A lone phenylalanine, standing where a helix gives way to a loop, is the feature a binder notices first on this face of TadA, the tRNA(Arg) A34 adenosine deaminase from Actinomycetes. Arginines, acidic residues and a small alanine-threonine patch surround it. The enzyme converts the wobble adenosine of its tRNA to inosine.

Target, TadA: MDSLTSEEAAHLRRAISLAAETARFGNRPFGAVLAGSDGTVLAEGSNTVAATGDLTAHAESVALRRAGAELGLDALRETTMFASGEPCPMCTTAMYQAGVSRVVFGMPLPRAQAAFPPDERAMNLRTRDVLALLPQPVELIGPVLEDEAAAVFPG
Starting binder, a 67-residue minibinder: SASERIDAKLDRFQSAVNEFVASGGDPALGRKAQRALERALDRGVRRVASDDQVARFKAINRAFRSN

The two are predicted to dock like this:
């Protein structure tokens, strides 16, 4: 397994499991786990856009919101986000502002987009493209466990 | 039991949505229904809800979102 420890792989698999769970409720299948530098899970998030009517309720953003509310904004610094799908620009900039230092993702954006009907509002900005425009470094690892992450999608 | 707790959350969500719809979309009742939705959608529920409970949630939410 390239570049992931056993614990990191477990966190990413947890994010994939959360994706499968939220999909049962009609949401797009995305999950996330936010972990501290010692590997402690600080928060979990799932996409709940369709269920809640909140367009911003992406898995990564939900995880950041929960951790910030429960632990304070300083706790978000130097953390790792494990995301079942490659983060969108909204979530990427939220993680950057929060001080997340590492992002590990499963399924790349083009593969996730191919699972849904074409959307004229779909963004073609990859996580790496957004991070390249920002002055502070964020380590980006992915795709990893790509086929496991993709298995929760239709087709 | 976990199943009884999920049913109770769905009952509260249904009741809140019924009240909201009956009011013709009163915003305060809409906020109450949204809070009940979030409790019925929590991680514990999503992990263990039966297919019938998921279908019930979707039906209540369809009524909520269409108002």
């Amino acid at each position: 397994m390239d570049s992931l420890t056993s614990e990191e792989a477990a966190h990413l698999r947890r994010a994939i499991s959360l994706a499968a769970e939220t999909a049962r409720f009609g949401n797009r299948p995305f999950g996330a786990v936010l972990a501290g530098s010692d590997g402690t899970v600080l928060a979990e998030g799932s996409n709940t856009v369709a269920a809640t009517g909140d367009l911003t309720a992406h898995a990564e953003s939900v995880a950041l919101r929960r951790a910030g509310a429960e632990l304070g904004l300083d706790a978000l610094r130097e953390t790792t986000m494990f995301a079942s799908g490659e983060p969108c620009p909204m979530c990427t900039t939220a993680m950057y502002q929060a001080g997340v230092s590492r992002v590990v993702f499963g399924m790349p954006l083009p593969r996730a987009q191919a699972a849904f009907p074409p959307d004229e509002r779909a963004m073609n900005l990859r996580t790496r493209d957004v991070l390249a425009l920002l002055p502070q470094p964020v380590e980006l690892i992915g795709p990893v466990l790509e086929d496991e992450a993709a298995a929760v999608f239709p087709g | 039991s976990a199943s009884e707790r999920i049913d109770a959350k769905l009952d509260r969500f249904q009741s809140a949505v019924n009240e909201f719809v009956a009011s013709g979309g009163d915003p305060a009742l809409g906020r109450k229904a949204q809070r009940a939705l979030e409790r019925a959608l929590d991680r514990g529920v999503r992990r263990v809800a039966s297919d019938d409970q998921v279908a019930r949630f979707k039906a209540i939410n369809r009524a909520f979102r269409s108002n």

The phenylalanine is the target's F25. In the starting model, helices 2 and 3 of the binder and the loop between them cover it, with L41, R46, V54, F57 and K58 all against its ring. Around that center, the side chains of Q34 and R65 hydrogen-bond to the backbone of the target's T52, and that of N61 to the backbone of A51. The binder's D51 forms a salt bridge with the target's R24, and R43 forms one with E44. Helix 1 stays away from the target. Every structure and every outcome described here is computed; none has been measured. Each variant is judged against the reference, the best design so far, which at first is the starting binder.

The first variant is V45F+R47K, on helix 2. I'd call it a clear loser for binding the target, as predicted. V45 and R47 begin as marginal neighbors of the target, near F25 and near E21 and R24. The variant yields no trustworthy complex, so its new contacts can't be read. The bulk of phenylalanine at 45 may be hard to house, though the pair isn't separated. The reference stands.

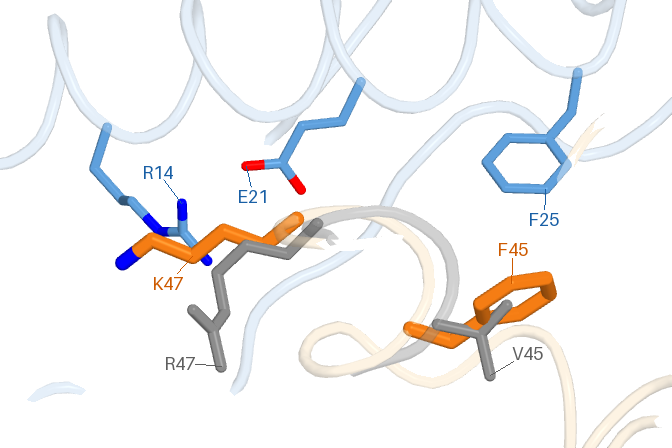
V45F and R47K on the binder, near the target's R14, E21 and F25, with old side chains gray, new ones orange and target residues blue. Here and below, any dashes link polar atoms that lie close in one sampled model; the discussion ignores those that don't recur across predictions.

Next comes L41F, also on helix 2. The prediction is that it weakens affinity for the target severely. L41 lies at the center of the interface, against the target's F25, T48 and A51. With phenylalanine there, the model no longer settles on a binding arrangement. The larger, flat ring probably fits this pocket less well than leucine. The reference is unchanged.

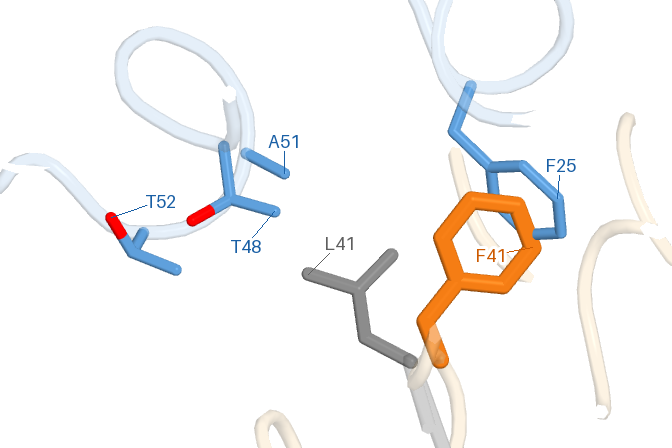
L41F, laid onto the earlier design's pose, near the target's F25, T48, A51 and T52.

N61Q changes helix 3. Binding to the target under this mutation is predicted to be badly impaired. The side chain of N61 hydrogen-bonds to the backbone of the target's A51. Glutamine keeps the amide but is longer, and the complex is no longer predicted with confidence. The extra length may misplace the amide. The reference stays.

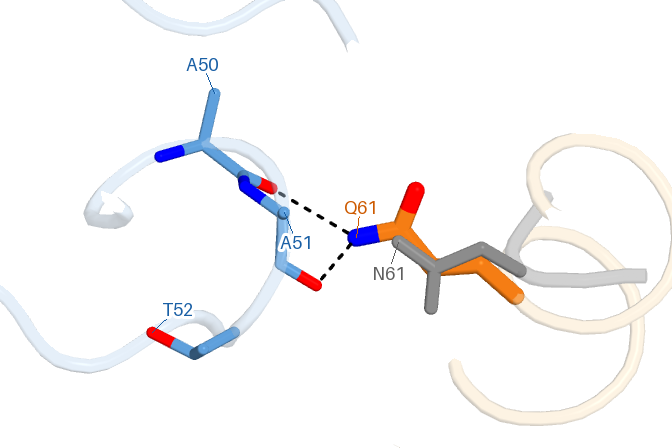
N61Q near the target's A50, A51 and T52.

Q14E+R43K+V48K spans helix 1, helix 2 and the loop. With these mutations on the binder, predicted binding is up versus the reference. K43 keeps the salt bridge with the target's E44 and stays near the like-charged R14, but gives up R43's packing on L18. Neither position 14 nor position 48 makes a steady contact before or after. Elsewhere, V45 gains packing on F25 while L41 loses A51. These contacts don't explain the gain, and the three mutations share the credit. All three are carried into the new reference.

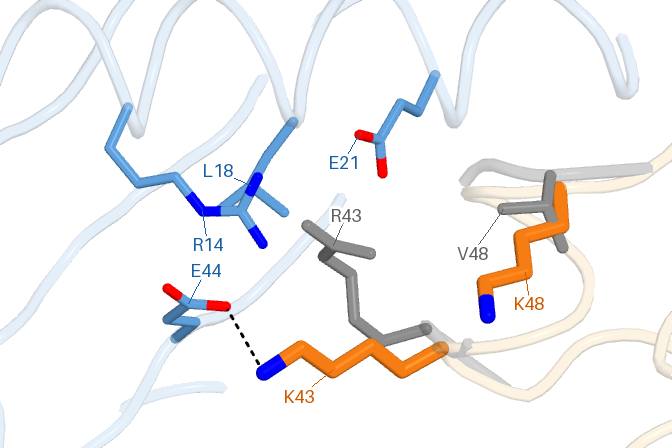
R43K and V48K near the target's R14, L18, E21 and E44.

R46H sits on helix 2. Flag it as a possible affinity gain, and a large one by prediction. R46 packs on the target's T22 and F25 but lies close to R66, another positive charge. H46 instead hydrogen-bonds to E44. Nearby, the binder's D42 now pairs with R66 and V45 reaches E21 and T22, while K43 loses its salt bridge with E44. Relief from the like charge beside R66 is a likely reason. R46H joins the reference.

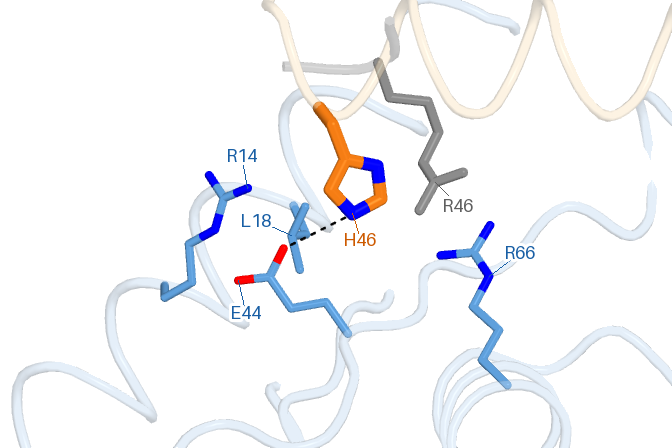
R46H, with the old binder laid onto the new pose, near the target's R14, L18, E44 and R66.

Q34Y is on helix 2, toward the T52 end of the site. I'd call it a heavy loser for binding the target, as modelled. The side chain of Q34 hydrogen-bonds to the backbone of T52; Y34 leaves no dependable complex to inspect. Tyrosine trades a compact amide for a bulky ring, which may not suit this spot. The reference holds.

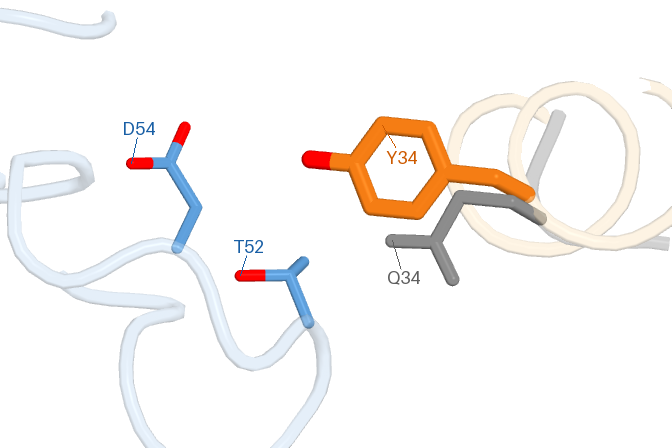
Q34Y near the target's T52 and D54.

E38P falls within helix 2. It is predicted to weaken affinity for the target drastically. E38 only grazes T52, so little direct contact is at stake, yet the modelled complex loses its certainty. Proline disfavors the middle of a helix, and the likely harm is to the helix that carries much of the interface. The reference is kept.

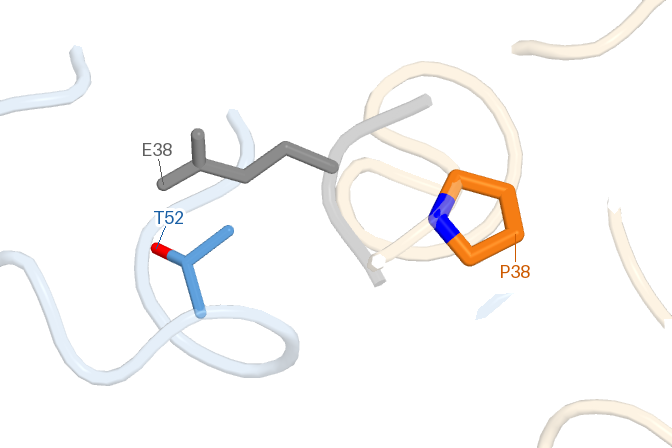
E38P, laid onto the earlier design's pose, near the target's T52.

D51E+F57L alters helix 3 twice. Binding to the target under this variant is predicted to be strongly impaired. D51 forms the salt bridge with R24, and F57 packs on F25 and A51. The variant has no reliable pose. Leucine lacks the aromatic ring that F57 sets against F25, which may matter, but glutamate's extra length could contribute too. The reference remains.

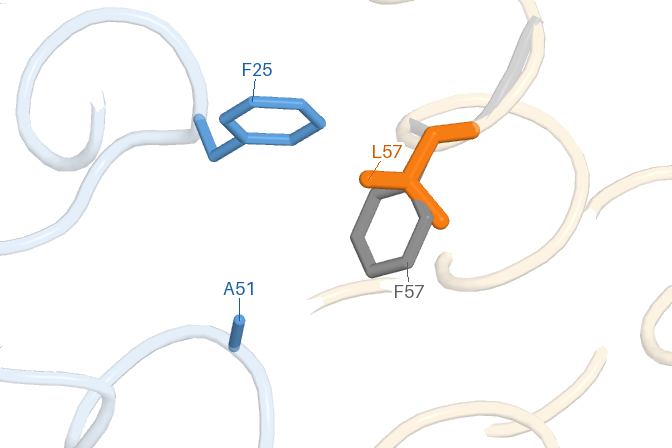
F57L, laid onto the earlier design's pose, near the target's F25 and A51.

L37F+A49G+N61D touches helix 2, the loop and helix 3. On the binder, these mutations send predicted binding far down versus the reference. L37 packs on A51 and T52, the backbone of A49 hydrogen-bonds to R24, and the side chain of N61 hydrogen-bonds to the backbone of A51. None of this can be traced in the variant, whose pose is uncertain. Aspartate replaces N61's neutral amide with a charge, one plausible cause among three. The reference is unaltered.

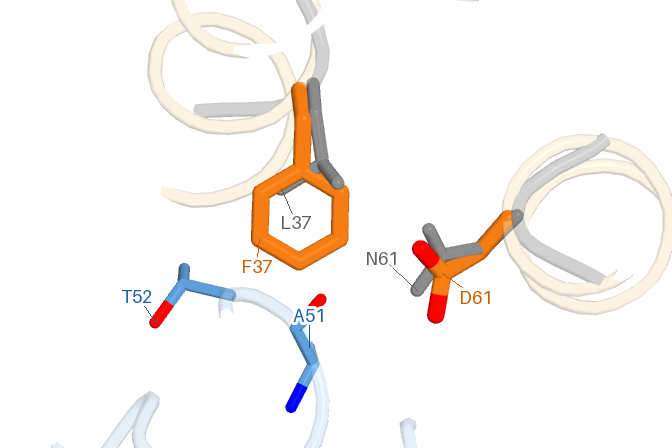
L37F and N61D, laid onto the earlier design's pose, near the target's A51 and T52.

L37Q+H46Y+K48R follows. Flag it as a possible affinity loss, predicted to be large. In the reference, L37 packs on A51 and T52, H46 hydrogen-bonds to E44, and K48 packs on E21. The variant gives no confident view of their replacements. Q37 puts a polar group where a greasy one packs, a reasonable suspect, though not an isolated one. The reference carries on.

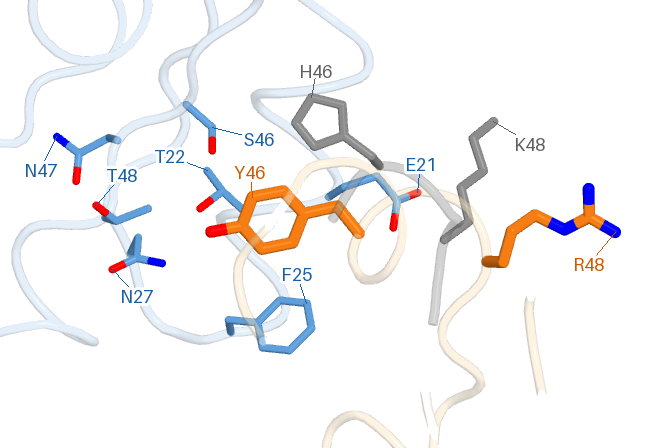
H46Y and K48R, laid onto the earlier design's pose, near the target's E21, T22, F25, N27, S46, N47 and T48.

L41Y returns to the central leucine. I'd call it a marked loser for binding the target, by prediction. L41 packs on F25, T48 and A51, and with tyrosine the model again can't place the binder securely. Like phenylalanine, tyrosine is larger than leucine, so size is the simplest common explanation. The reference is the same as before.

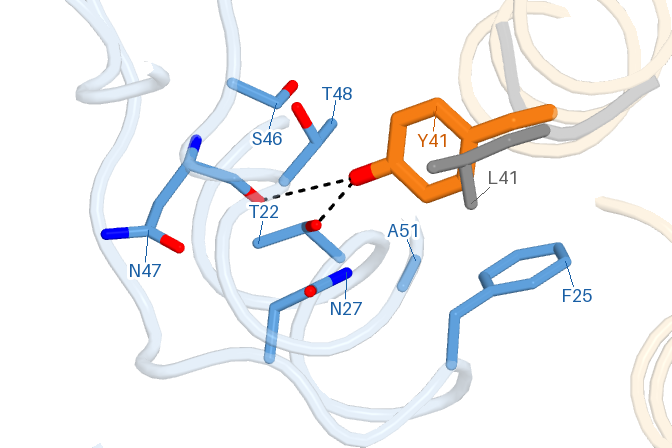
L41Y near the target's T22, F25, N27, S46, N47, T48 and A51.

G44F fills a glycine position on helix 2. It is predicted to weaken affinity for the target greatly. G44 hardly meets F25, whereas F44 packs against it. The new ring contact comes with the loss of K48's packing on E21. Bulk at this position may disturb the surrounding fit, so one more contact does not mean better predicted binding. The reference stays put.

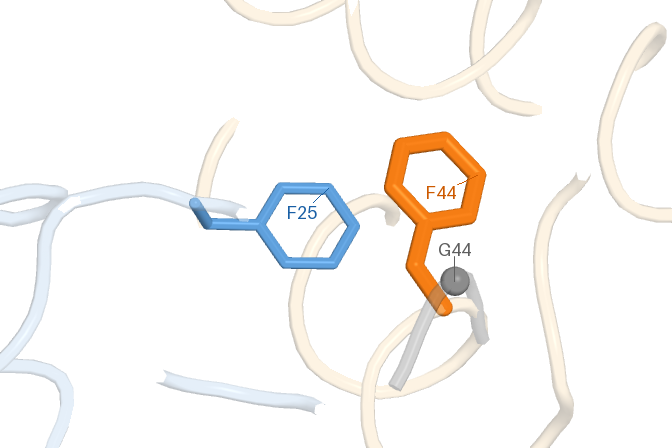
G44F near the target's F25.

Q34E+G44M+K48H combines two helix 2 positions with the loop. Binding to the target is predicted to be severely impaired. M44 packs on F25, and H48 keeps E21 while adding hydrogen bonds to E21 and R24. But E34 merely brushes T52, its hydrogen bond gone, and L37 loses T52 as F57 loses A51. Replacing Q34's neutral amide with a charge may contribute. The reference persists.

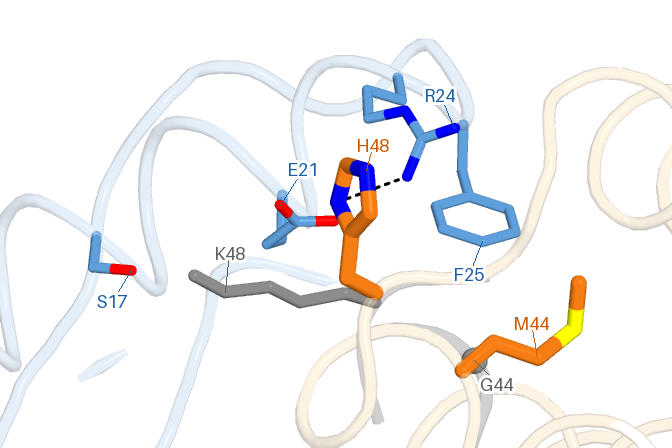
G44M and K48H near the target's S17, E21, R24 and F25.

H46E+K48R+R65F comes next. On the binder, these mutations put predicted binding well below the reference. H46 hydrogen-bonds to E44, K48 packs on E21, and the side chain of R65 hydrogen-bonds to the backbone of T52. No confident arrangement replaces them. E46 would bring a negative charge toward the target's acidic E44, a likely problem, though the three effects are not separated. The reference is retained.

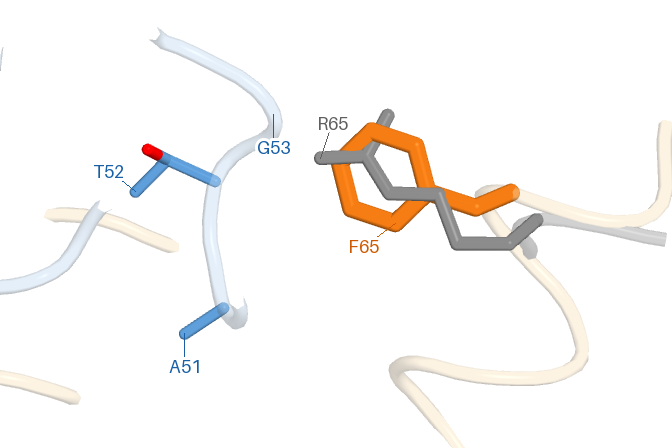
R65F near the target's A51, T52 and G53.

H46Y+S50R+R65K gives a flag of a different kind: a possible no-op for affinity, with predicted binding about level. Y46 packs on L18, E44 and R66 and hydrogen-bonds to R66 and to the backbone of E44 and S46. R50, like S50, scarcely meets R24. K65 loses the hydrogen bond to T52's backbone and only skims A51, T52 and G53, while V45 loses E21. Gains at Y46 may offset losses elsewhere. The reference is not replaced.

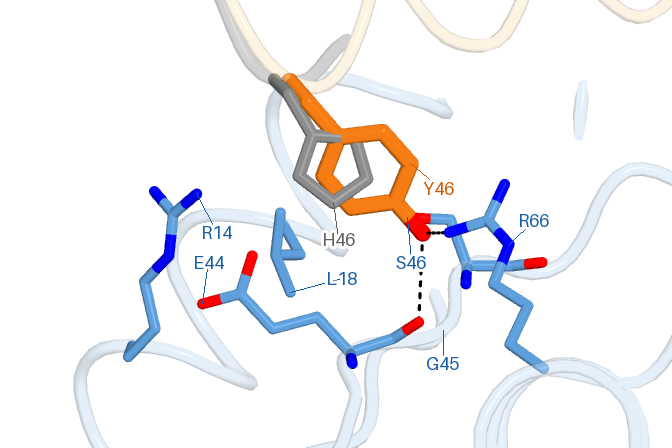
H46Y near the target's R14, L18, E44, G45, S46 and R66.

L37A+A49G pairs helix 2 with the loop. I'd call it a loser for binding the target, and by a wide predicted margin. L37 packs on A51 and T52, and the backbone of A49 hydrogen-bonds to R24. The variant's pose is too unsure to show what survives. Alanine offers much less greasy surface than leucine, a probable part of the loss. The reference endures.

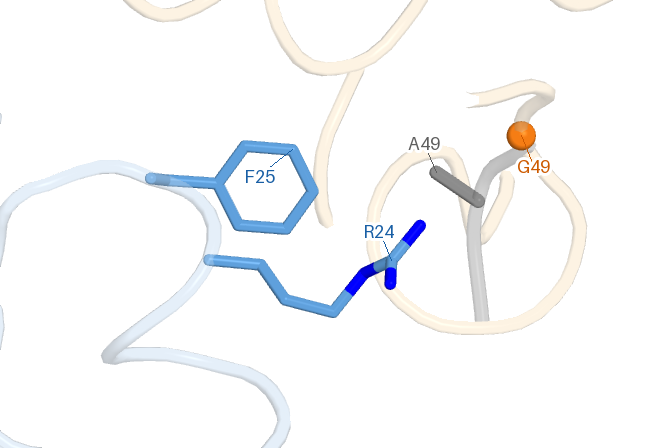
A49G near the target's R24 and F25.

A8R+V45I joins helix 1 to helix 2. The prediction is that it improves affinity for the target. Position 8 makes no steady contact in either form. V45 packs on E21, T22 and F25; I45 keeps T22 and F25 but not E21. Isoleucine's larger greasy side chain may suit F25 better, though A8R is not ruled out as a contributor. Both mutations enter the reference.

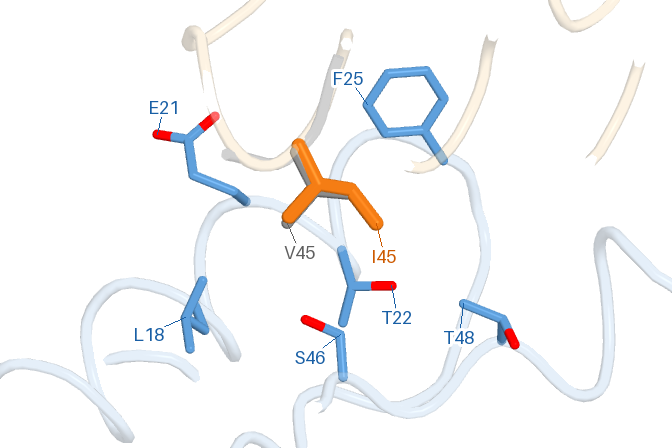
V45I near the target's L18, E21, T22, F25, S46 and T48.

H46R+V54I changes helices 2 and 3. Binding to the target under this variant is predicted to be heavily impaired. R46 packs on F25 but again lies near R66, and H46's hydrogen bond to E44 disappears. I54 keeps V54's contacts with R24 and F25. D42 loses its salt bridge with R66, L41 loses T48, I45 loses T22, and R47 now sits near the like-charged R14. Renewed repulsion around R66 is a likely reason. The reference is left as it was.

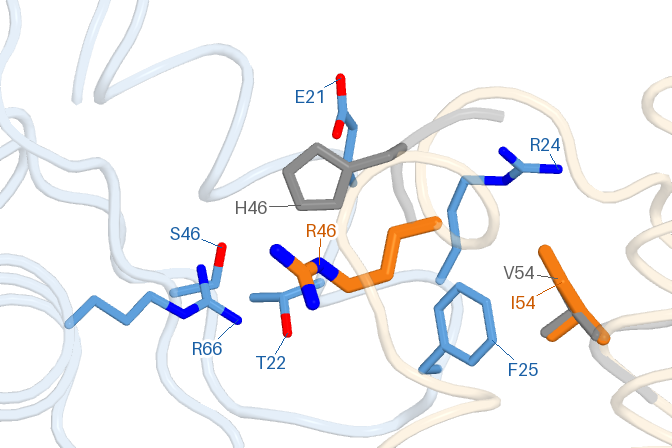
H46R and V54I, with the old binder laid onto the new pose, near the target's E21, T22, R24, F25, S46 and R66.

A2P+G44A+I45V spans helices 1 and 2. On the binder, these mutations put predicted binding down versus the reference. P2, like A2, has no steady contact. A44 packs on F25, and V45 still touches T22 and F25, but L41 loses A51. The smaller valine may fill the site less well, although the three changes can't be told apart. The reference is not updated.

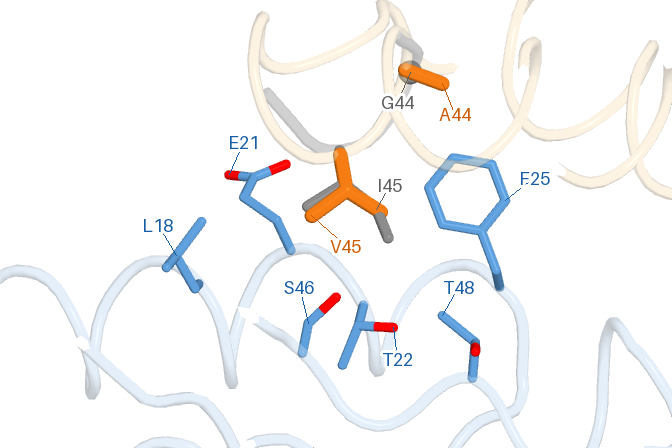
G44A and I45V near the target's L18, E21, T22, F25, S46 and T48.

The best design overall is therefore the one reached with A8R+V45I. It carries Q14E, R43K, V48K, R46H, A8R and V45I, and is predicted to bind far better than the starting binder.

Final binder: SASERIDRKLDRFESAVNEFVASGGDPALGRKAQRALERALDKGIHRKASDDQVARFKAINRAFRSN

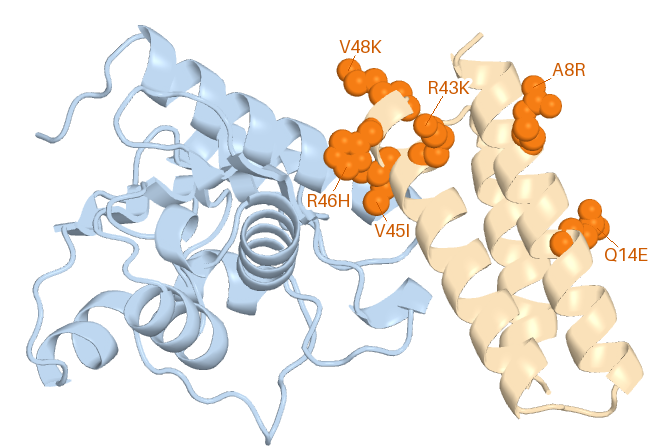
The whole final complex, with the target pale blue, the binder pale orange, and side chains that differ from the start as orange spheres.

What this target wants, as far as the predictions show, is a close greasy cover over F25 with well-placed polar contacts around it. They favor leucine at 41, where both larger aromatics fail alone. At 45 they lean toward isoleucine, with valine second and phenylalanine poor, though every test there is bundled. L37, V54 and F57 complete the cover and are best kept; their replacements fail only in combinations. G44 is best left small, since added contact with F25 brings no predicted benefit.

At the rim, the predictions favor neutral amides at 34 and 61, facing the backbone of T52 and A51. Glutamine suits 34 and asparagine suits 61, where one extra carbon is costly. D51 answers R24, and D42 answers R66. Position 46 favors histidine beside E44; tyrosine may be tolerated, while arginine near R66 is best avoided and glutamate looks risky. Lysine at 48 sits well by E21, but its own share of the gain is unknown. R65 may have some latitude toward lysine. Finally, proline should stay out of helix 2, even where the residue it replaces hardly meets the target.